The target is Filamentation induced by cAMP protein Fic-like C-terminal domain-containing protein, from Bacillota.

Target sequence: MNHNLVGDIHQVTHQDAELSTVSEQILAFCTKTKSKKELAAFCGFKDLRNFTLKHINPLLESGQLEMTIPDKPKSRNQKYITVHSE

Starting nanobody, numbered sequentially along the chain: EVQLVESGGGLVQPGGSLRLSCAASGFTFSKKAMSWVRQAPGKGLEWIGRIATNGHTRYNPSLESLVTISRDNSKNTLYLQMNSLRAEDTATYYCARVNFALLLADSPFGLDVWGQGTTVTVSS

Folding the sequences together gives this model.
């Protein structure tokens, strides 16, 4: 798959569609544990706070993504992993 | 008005089991992650676990073998199943709504709506 299709998040003209695409990319990328910085870089985001609020937190809310250290969500060692459905 | 109402507490013997319920109203329950917290007499708040909207659960590691959180989105109801209860499980049990924008850790401080609690007493 072309890297530019994944990384075109900087062109925010289609934010709702990009949110869906970003969510799918996070879930595919996090089949192994990843840091927030790795996820943001992979998805083309520079603003970690906005990335967390708009893309990570909804996936945690739905149960599709999980933290590896959930009792310390601001830990520098915090990583994320995709939850496999039964 | 957003409300959470716990029920099912009471007196239970050591080794016993109990299921608590939490009825939610005033918000779209199926769209919100939920949590259980307890407070033993004279102690601080202890986070038990949370459940995502799809049913995925996460527990306090010290309690994971004793509790199961479930939800029925069609009935706007959250459940806490507790087994093999001991005296140290005597506490007031609260259901609460998770707000991931406030969540600093899996802890009581990331919860924006609380019920009034239901009391569980484990005694001979």
């Amino acid at each position: 798959m072309n890297h530019n299709l994944v990384g075109d998040i900087h062109q925010v003209t289609h934010q709702d569609a990009e949110l869906s695409t970003v969510s799918e990319q996070i879930l595919a990328f996090c089949t192994k544990t990843k840091s927030k910085k790795e996820l943001a870089a992979f998805c083309g985001f520079k603003d970690l706070r906005n990335f967390t609020l708009k893309h990570i937190n909804p996936l945690l809310e739905s149960g599709q993504l999980e933290m590896t250290i959930p009792d310390k969500p601001k830990s520098r060692n915090q990583k994320y992993i995709t939850v496999h459905s039964e | 008005e957003v409300q959470l109402v716990e029920s099912g507490g009471g007196l239970v013997q050591p080794g016993g089991s109990l299921r608590l319920s939490c009825a939610a109203s005033g918000f779209t329950f199926s769209k919100k992650a939920m949590s259980w917290v307890r407070q033993a007499p004279g102690k601080g708040l202890e986070w038990i676990g949370r459940i995502a909207t799809n049913g995925h659960t996460r527990y306090n590691p010290s309690l994971e073998s004793l509790v199961t959180i479930s939800r029925d989105n069609s009935k706007n109801t959250l459940y806490l199943q507790m087994n093999s209860l001991r005296a140290e499980d005597t506490a007031t049990y609260y259901c609460a709504r998770v707000n991931f924008a406030l969540l600093l850790a899996d802890s009581p401080f990331g919860l924006d709506v609380w019920g009034q609690g239901t009391t569980v007493t484990v005694s001979s």

All structures and binding outcomes are computational predictions, and none is confirmed by measurement.

In the first step, A52Y/D106M, predicted binding goes down relative to the starting nanobody, which remains the baseline. The changes enlarge a CDR2 side chain and remove a CDR3 charge, but neither design can be placed reliably on the target, so contacts offer no explanation.

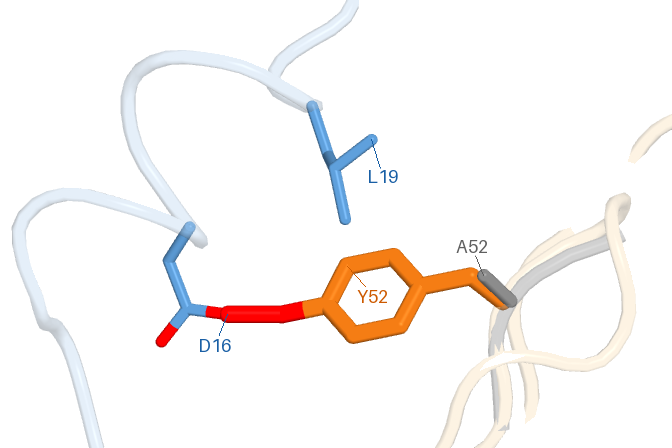
A52Y near target Asp16 and Leu19, with the old binder overlaid on the new pose (old side chain gray, new orange, target residues blue). These views use one predicted model apiece and draw its polar contacts as dashes; only those that persist from model to model count as bonds in the text.

A33R/H56L is predicted to make the binder less potent than the baseline. It adds a long, basic side chain to CDR1 and a hydrophobic one to CDR2. The binding mode remains unresolved, and neither change is kept.

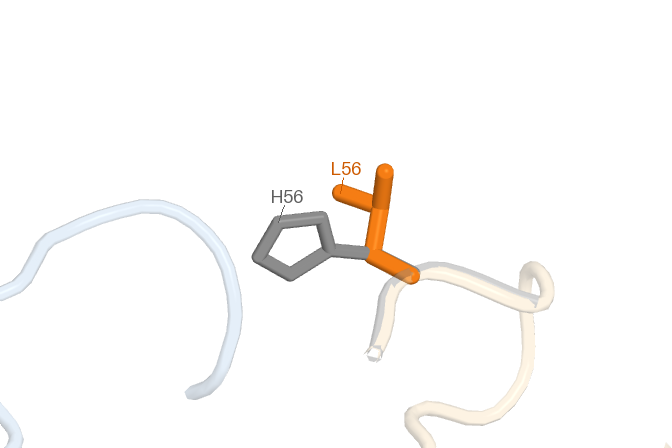
H56L, with the old binder overlaid on the new pose and no target residue close enough to draw.

The F100Y/L104A/S107N variant's computed affinity rises far above the baseline, which it replaces. A well-defined complex now appears, with binder Tyr100 lying against target Asn57, Leu60 and Glu61 on a helix and Met67 on a strand. Also in CDR3, Ala104 only grazes target Lys74, and Asn107 has no persistent partner. An aromatic ring suits this partly hydrophobic patch, but the gain cannot be assigned to any single change.

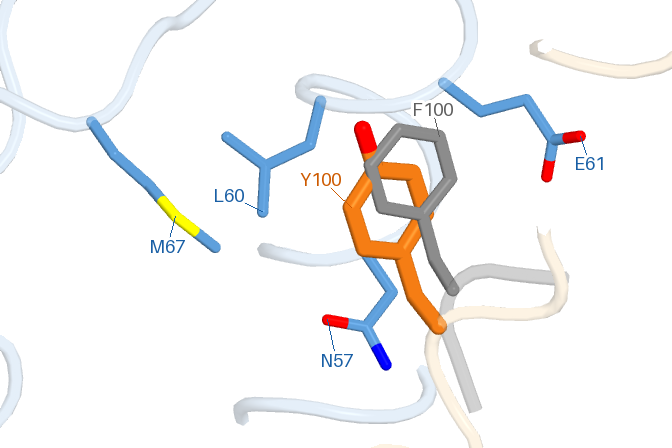
F100Y beside target Asn57, Leu60, Glu61 and Met67.

With T53N/N54T/V98H, predicted binding falls sharply. In the baseline, CDR2 residues Thr53 and Asn54 form main-chain hydrogen bonds with target Glu61 and Ser62, respectively, while Val98 of CDR3 brushes that glutamate. The variant has no reliable placement, perhaps because the new side chains disturb this close backbone pairing.

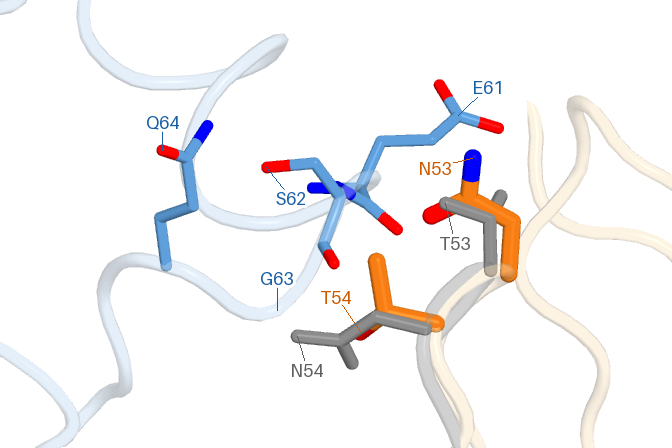
T53N/N54T overlaid on the earlier pose, near target Glu61, Ser62, Gly63 and Gln64.

R50L/R58Y is expected to leave the binder much less potent. Beforehand, Arg58 of CDR2 rests against target Glu66 and Pro70 and hydrogen-bonds to the Met67 backbone, while binder Arg50 makes only light contact. No dependable complex is obtained afterward. Losing positive charge beside an acidic residue may contribute.

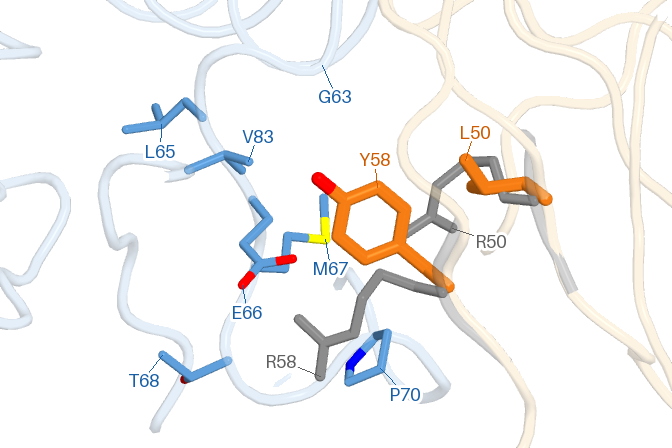
R50L/R58Y overlaid on the earlier pose, near target Glu66, Met67 and Pro70.

The K32N/A52T/F109K variant's modelled affinity sinks far below the baseline, and its placement is uncertain. The changes remove the CDR1 lysine that forms a salt bridge with target Glu61, enlarge a CDR2 alanine beside the same helix, and put a charge where a CDR3 ring meets target Asp71 and Pro73. Any of these could be responsible.

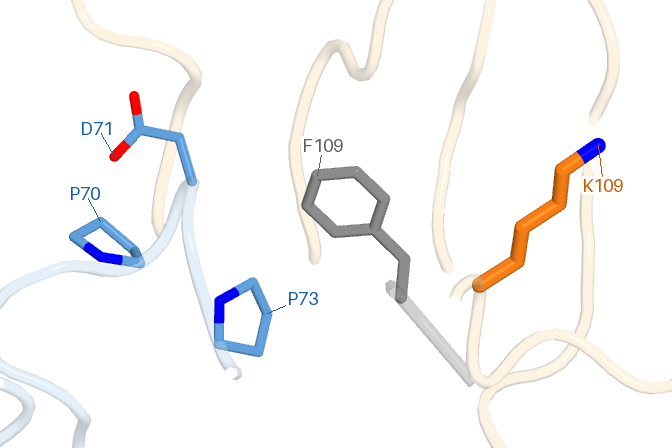
F109K overlaid on the earlier pose, near target Pro70, Asp71 and Pro73.

With A105G, predicted binding goes up, and the variant becomes the baseline. Binder Ala105 has no stable contact, whereas Gly105 and nearby Leu103 both hydrogen-bond through their backbones to target Lys74. Framework Asn60 also reaches target Asp71, while binder Phe109 leaves target Asp71 and Pro73. Glycine's flexibility plausibly lets CDR3 settle around the lysine.

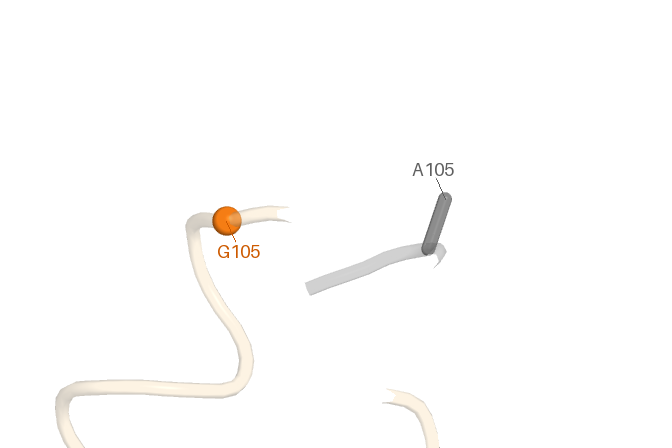
A105G, with the old binder overlaid on the new pose and no target residue within drawing range.

K32R/T53Q/D106Y is predicted to weaken the binder. Arg32 turns a light contact with target Glu61 into a salt bridge, and Gln53 keeps the main-chain bond to that glutamate but leans on target Ser62 instead. Binder Tyr106 merely skims target Lys74, which loses its hydrogen bond to binder Leu103. The salt bridge apparently does not offset the other effects.

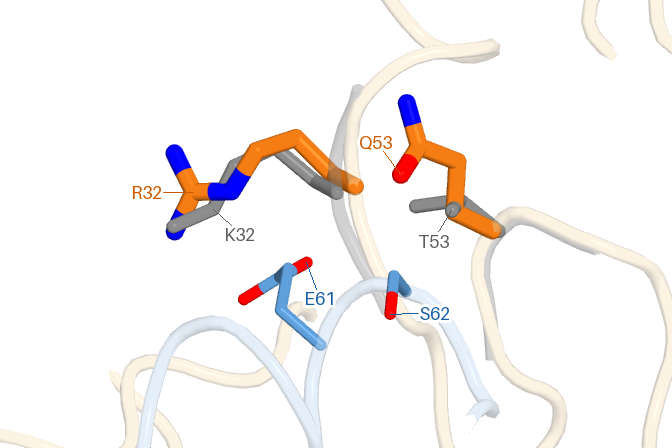
K32R/T53Q beside target Glu61 and Ser62.

The T53E/Y100R variant's computed affinity drops far below the baseline, with no trustworthy pose. Both original residues lie against target Glu61, and the tyrosine also covers target Asn57 and Leu60. Repulsion between glutamates and loss of the aromatic surface are both plausible causes.

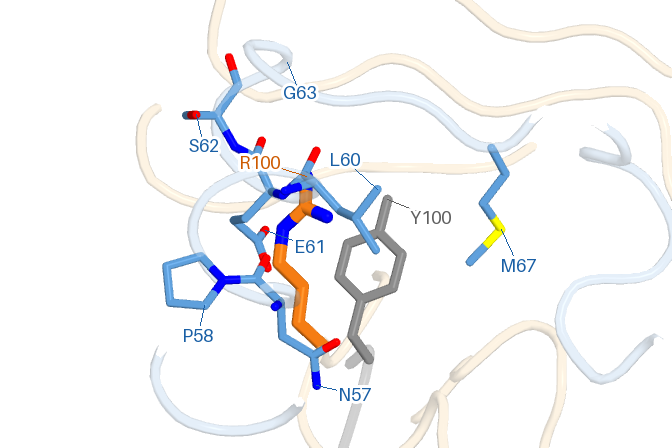
Y100R overlaid on the earlier pose, near target Asn57, Leu60, Glu61 and Met67.

With R58Y/N107Q, predicted binding declines. Binder Tyr58 still contacts target Glu66 and Pro70, but lacks arginine's salt bridge to Glu66 and hydrogen-bonds to the target backbone at Leu65 instead of Met67. Binder position 107 stays at the fringe of target Lys74, making the lost charge pair the likelier cause.

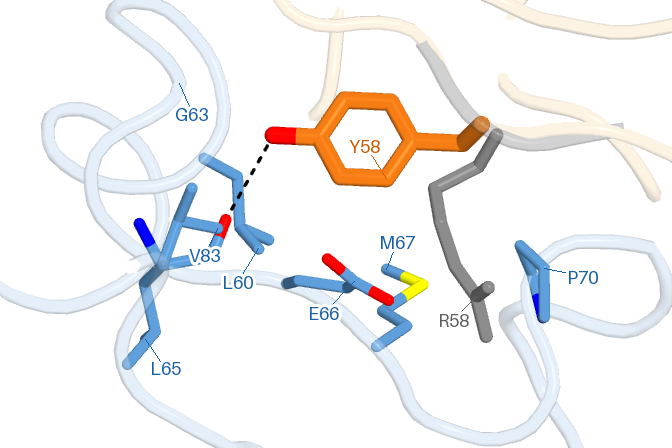
R58Y beside target Leu65, Glu66, Met67 and Pro70.

Y100F/P108D is expected to make the binder more potent, and both changes enter the baseline. Phe100 covers target Asn57, Leu60 and Glu61 as tyrosine does, so the hydroxyl seems dispensable. Asp108, like proline, only grazes target Pro73 and Lys74, and binder Leu103 loses its hydrogen bond to that lysine. An acid near a lysine could help, but the contacts do not explain the gain.

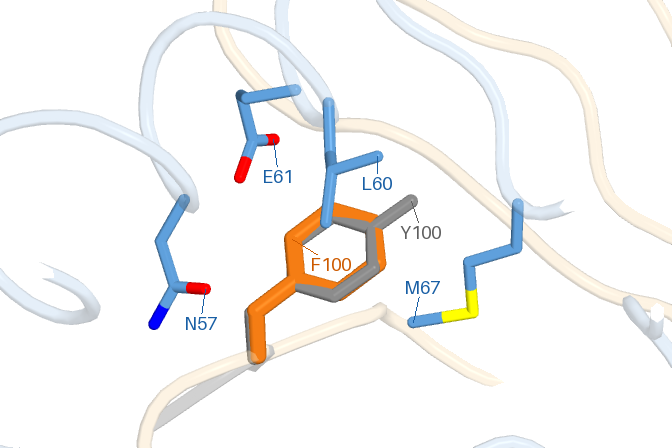
Y100F beside target Asn57, Leu60, Glu61 and Met67.

The A33I variant's modelled affinity falls below the baseline. The backbone hydrogen bond from CDR1 Ala33 to target Glu61 gives way to packing by isoleucine. That glutamate also loses its salt bridge with binder Lys32 and its contact with binder Phe100, suggesting that bulk here crowds a shared partner.

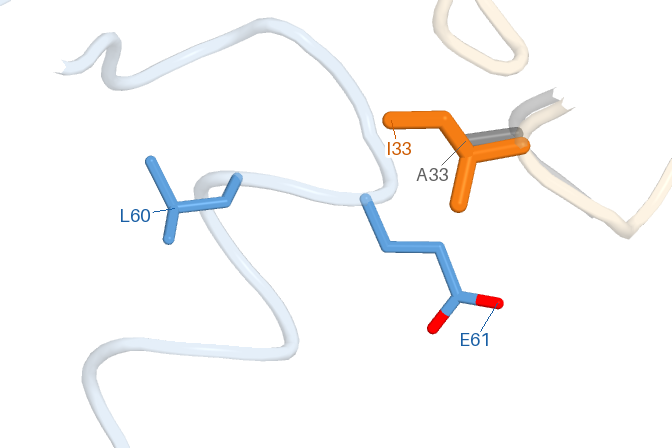
A33I beside target Leu60 and Glu61.

With H56R/L103G, predicted binding goes down. In CDR2, Arg56 preserves the contact with target Val83 and adds a hydrogen bond to the target's His84 backbone. In CDR3, however, leucine's packing against target Pro73 disappears, as does the bond from binder Gly105 to target Lys74. These losses may outweigh the additions.

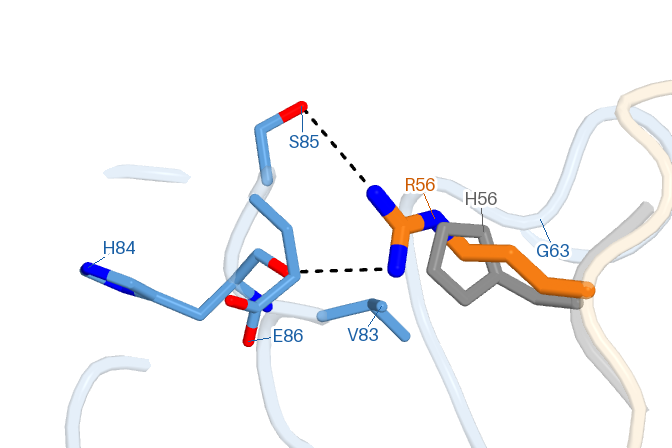
H56R beside target Gly63, Val83 and His84.

F100K/N107E/D108Q is predicted to render the binder far less potent, and the complex becomes ill-defined. Binder positions 107 and 108 are peripheral in the baseline, so the likeliest cause is the exchange of a ring for a charged chain beside target Leu60.

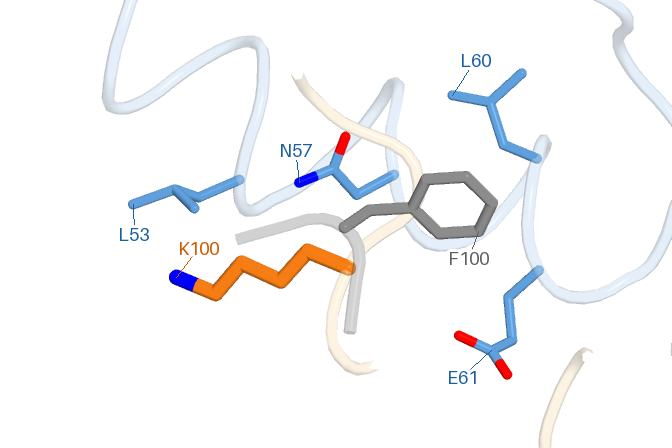
F100K overlaid on the earlier pose, near target Leu53, Asn57, Leu60 and Glu61.

The K31E/L103G/D106Y variant's computed affinity lies far below the baseline. Position 31 of CDR1 still brushes target Glu61, now with a like charge, and glycine again gives up leucine's hold on target Pro73. The nanobody shifts, bonding its Tyr106 and Ala104 backbones to target Asp71 and Pro70, respectively, while framework Trp47 loses both partners. The new hydrogen bonds may accompany a poorer overall fit.

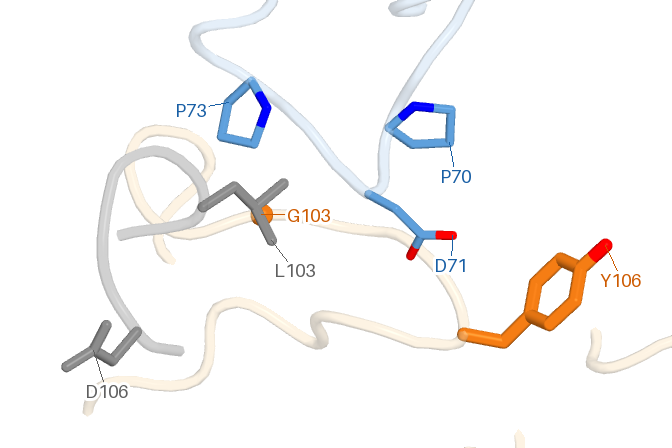
L103G/D106Y near target Pro70, Asp71 and Pro73, with the old binder overlaid on the new pose.

With R50G/N54M/F100P, predicted binding falls steeply. Binder Met54 touches target Ser62 and Gln64 without asparagine's hydrogen bonds, Pro100 retains only target Asn57, and Gly50 loses arginine's light contacts. Binder Ala33 and Thr53 each also lose a bond to target Glu61, so the grip on the helix probably loosens.

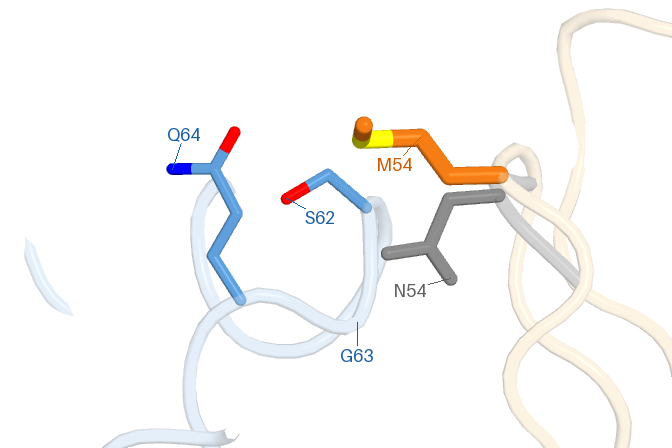
N54M beside target Ser62, Gly63 and Gln64.

K32R is expected to leave the binder about as potent as the baseline, and is not kept. Either basic side chain forms the salt bridge with target Glu61, which may explain the tie, although binder Thr53 loses one hydrogen bond to that residue's backbone.

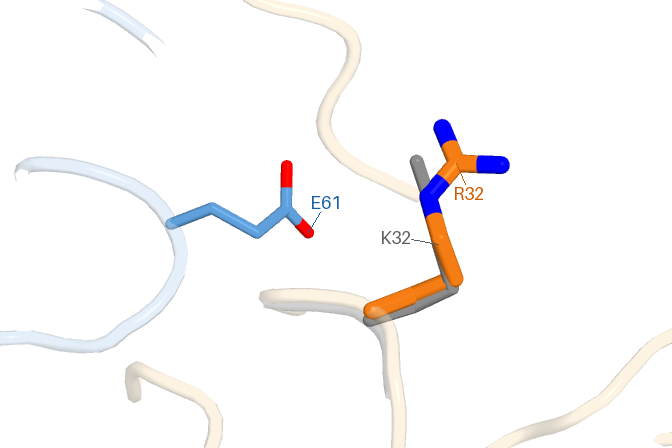
K32R beside target Glu61.

The best design overall carries L104A/A105G/S107N/P108D, with position 100 back at phenylalanine. It has a confidently modelled interface and is predicted to bind far better than the starting nanobody.

Final sequence: EVQLVESGGGLVQPGGSLRLSCAASGFTFSKKAMSWVRQAPGKGLEWIGRIATNGHTRYNPSLESLVTISRDNSKNTLYLQMNSLRAEDTATYYCARVNFALLAGDNDFGLDVWGQGTTVTVSS

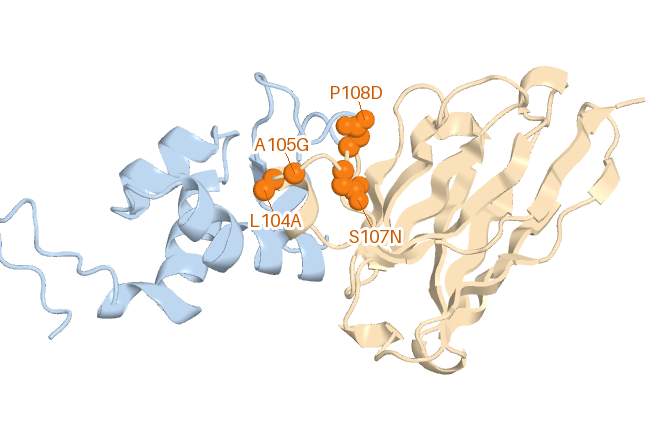
The final complex, with the target pale blue, the binder pale orange and side chains that differ from the start as orange spheres.

The predictions favor a binder that surrounds target Glu61 and its helix with a basic residue at 32, a small one at 33, hydrogen-bonding Thr53 and Asn54, and an aromatic ring at 100. They also favor binder Arg58 paired with target Glu66, framework Trp47 against target Pro70 and Asp71, and binder Leu103 and Gly105 meeting target Pro73 and Lys74. They disfavor bulk at 33 and, judging only from combined changes, a positive charge or proline at 100, glycine at 103, tyrosine at 58 or 106, and the replacements tried at 53 and 54.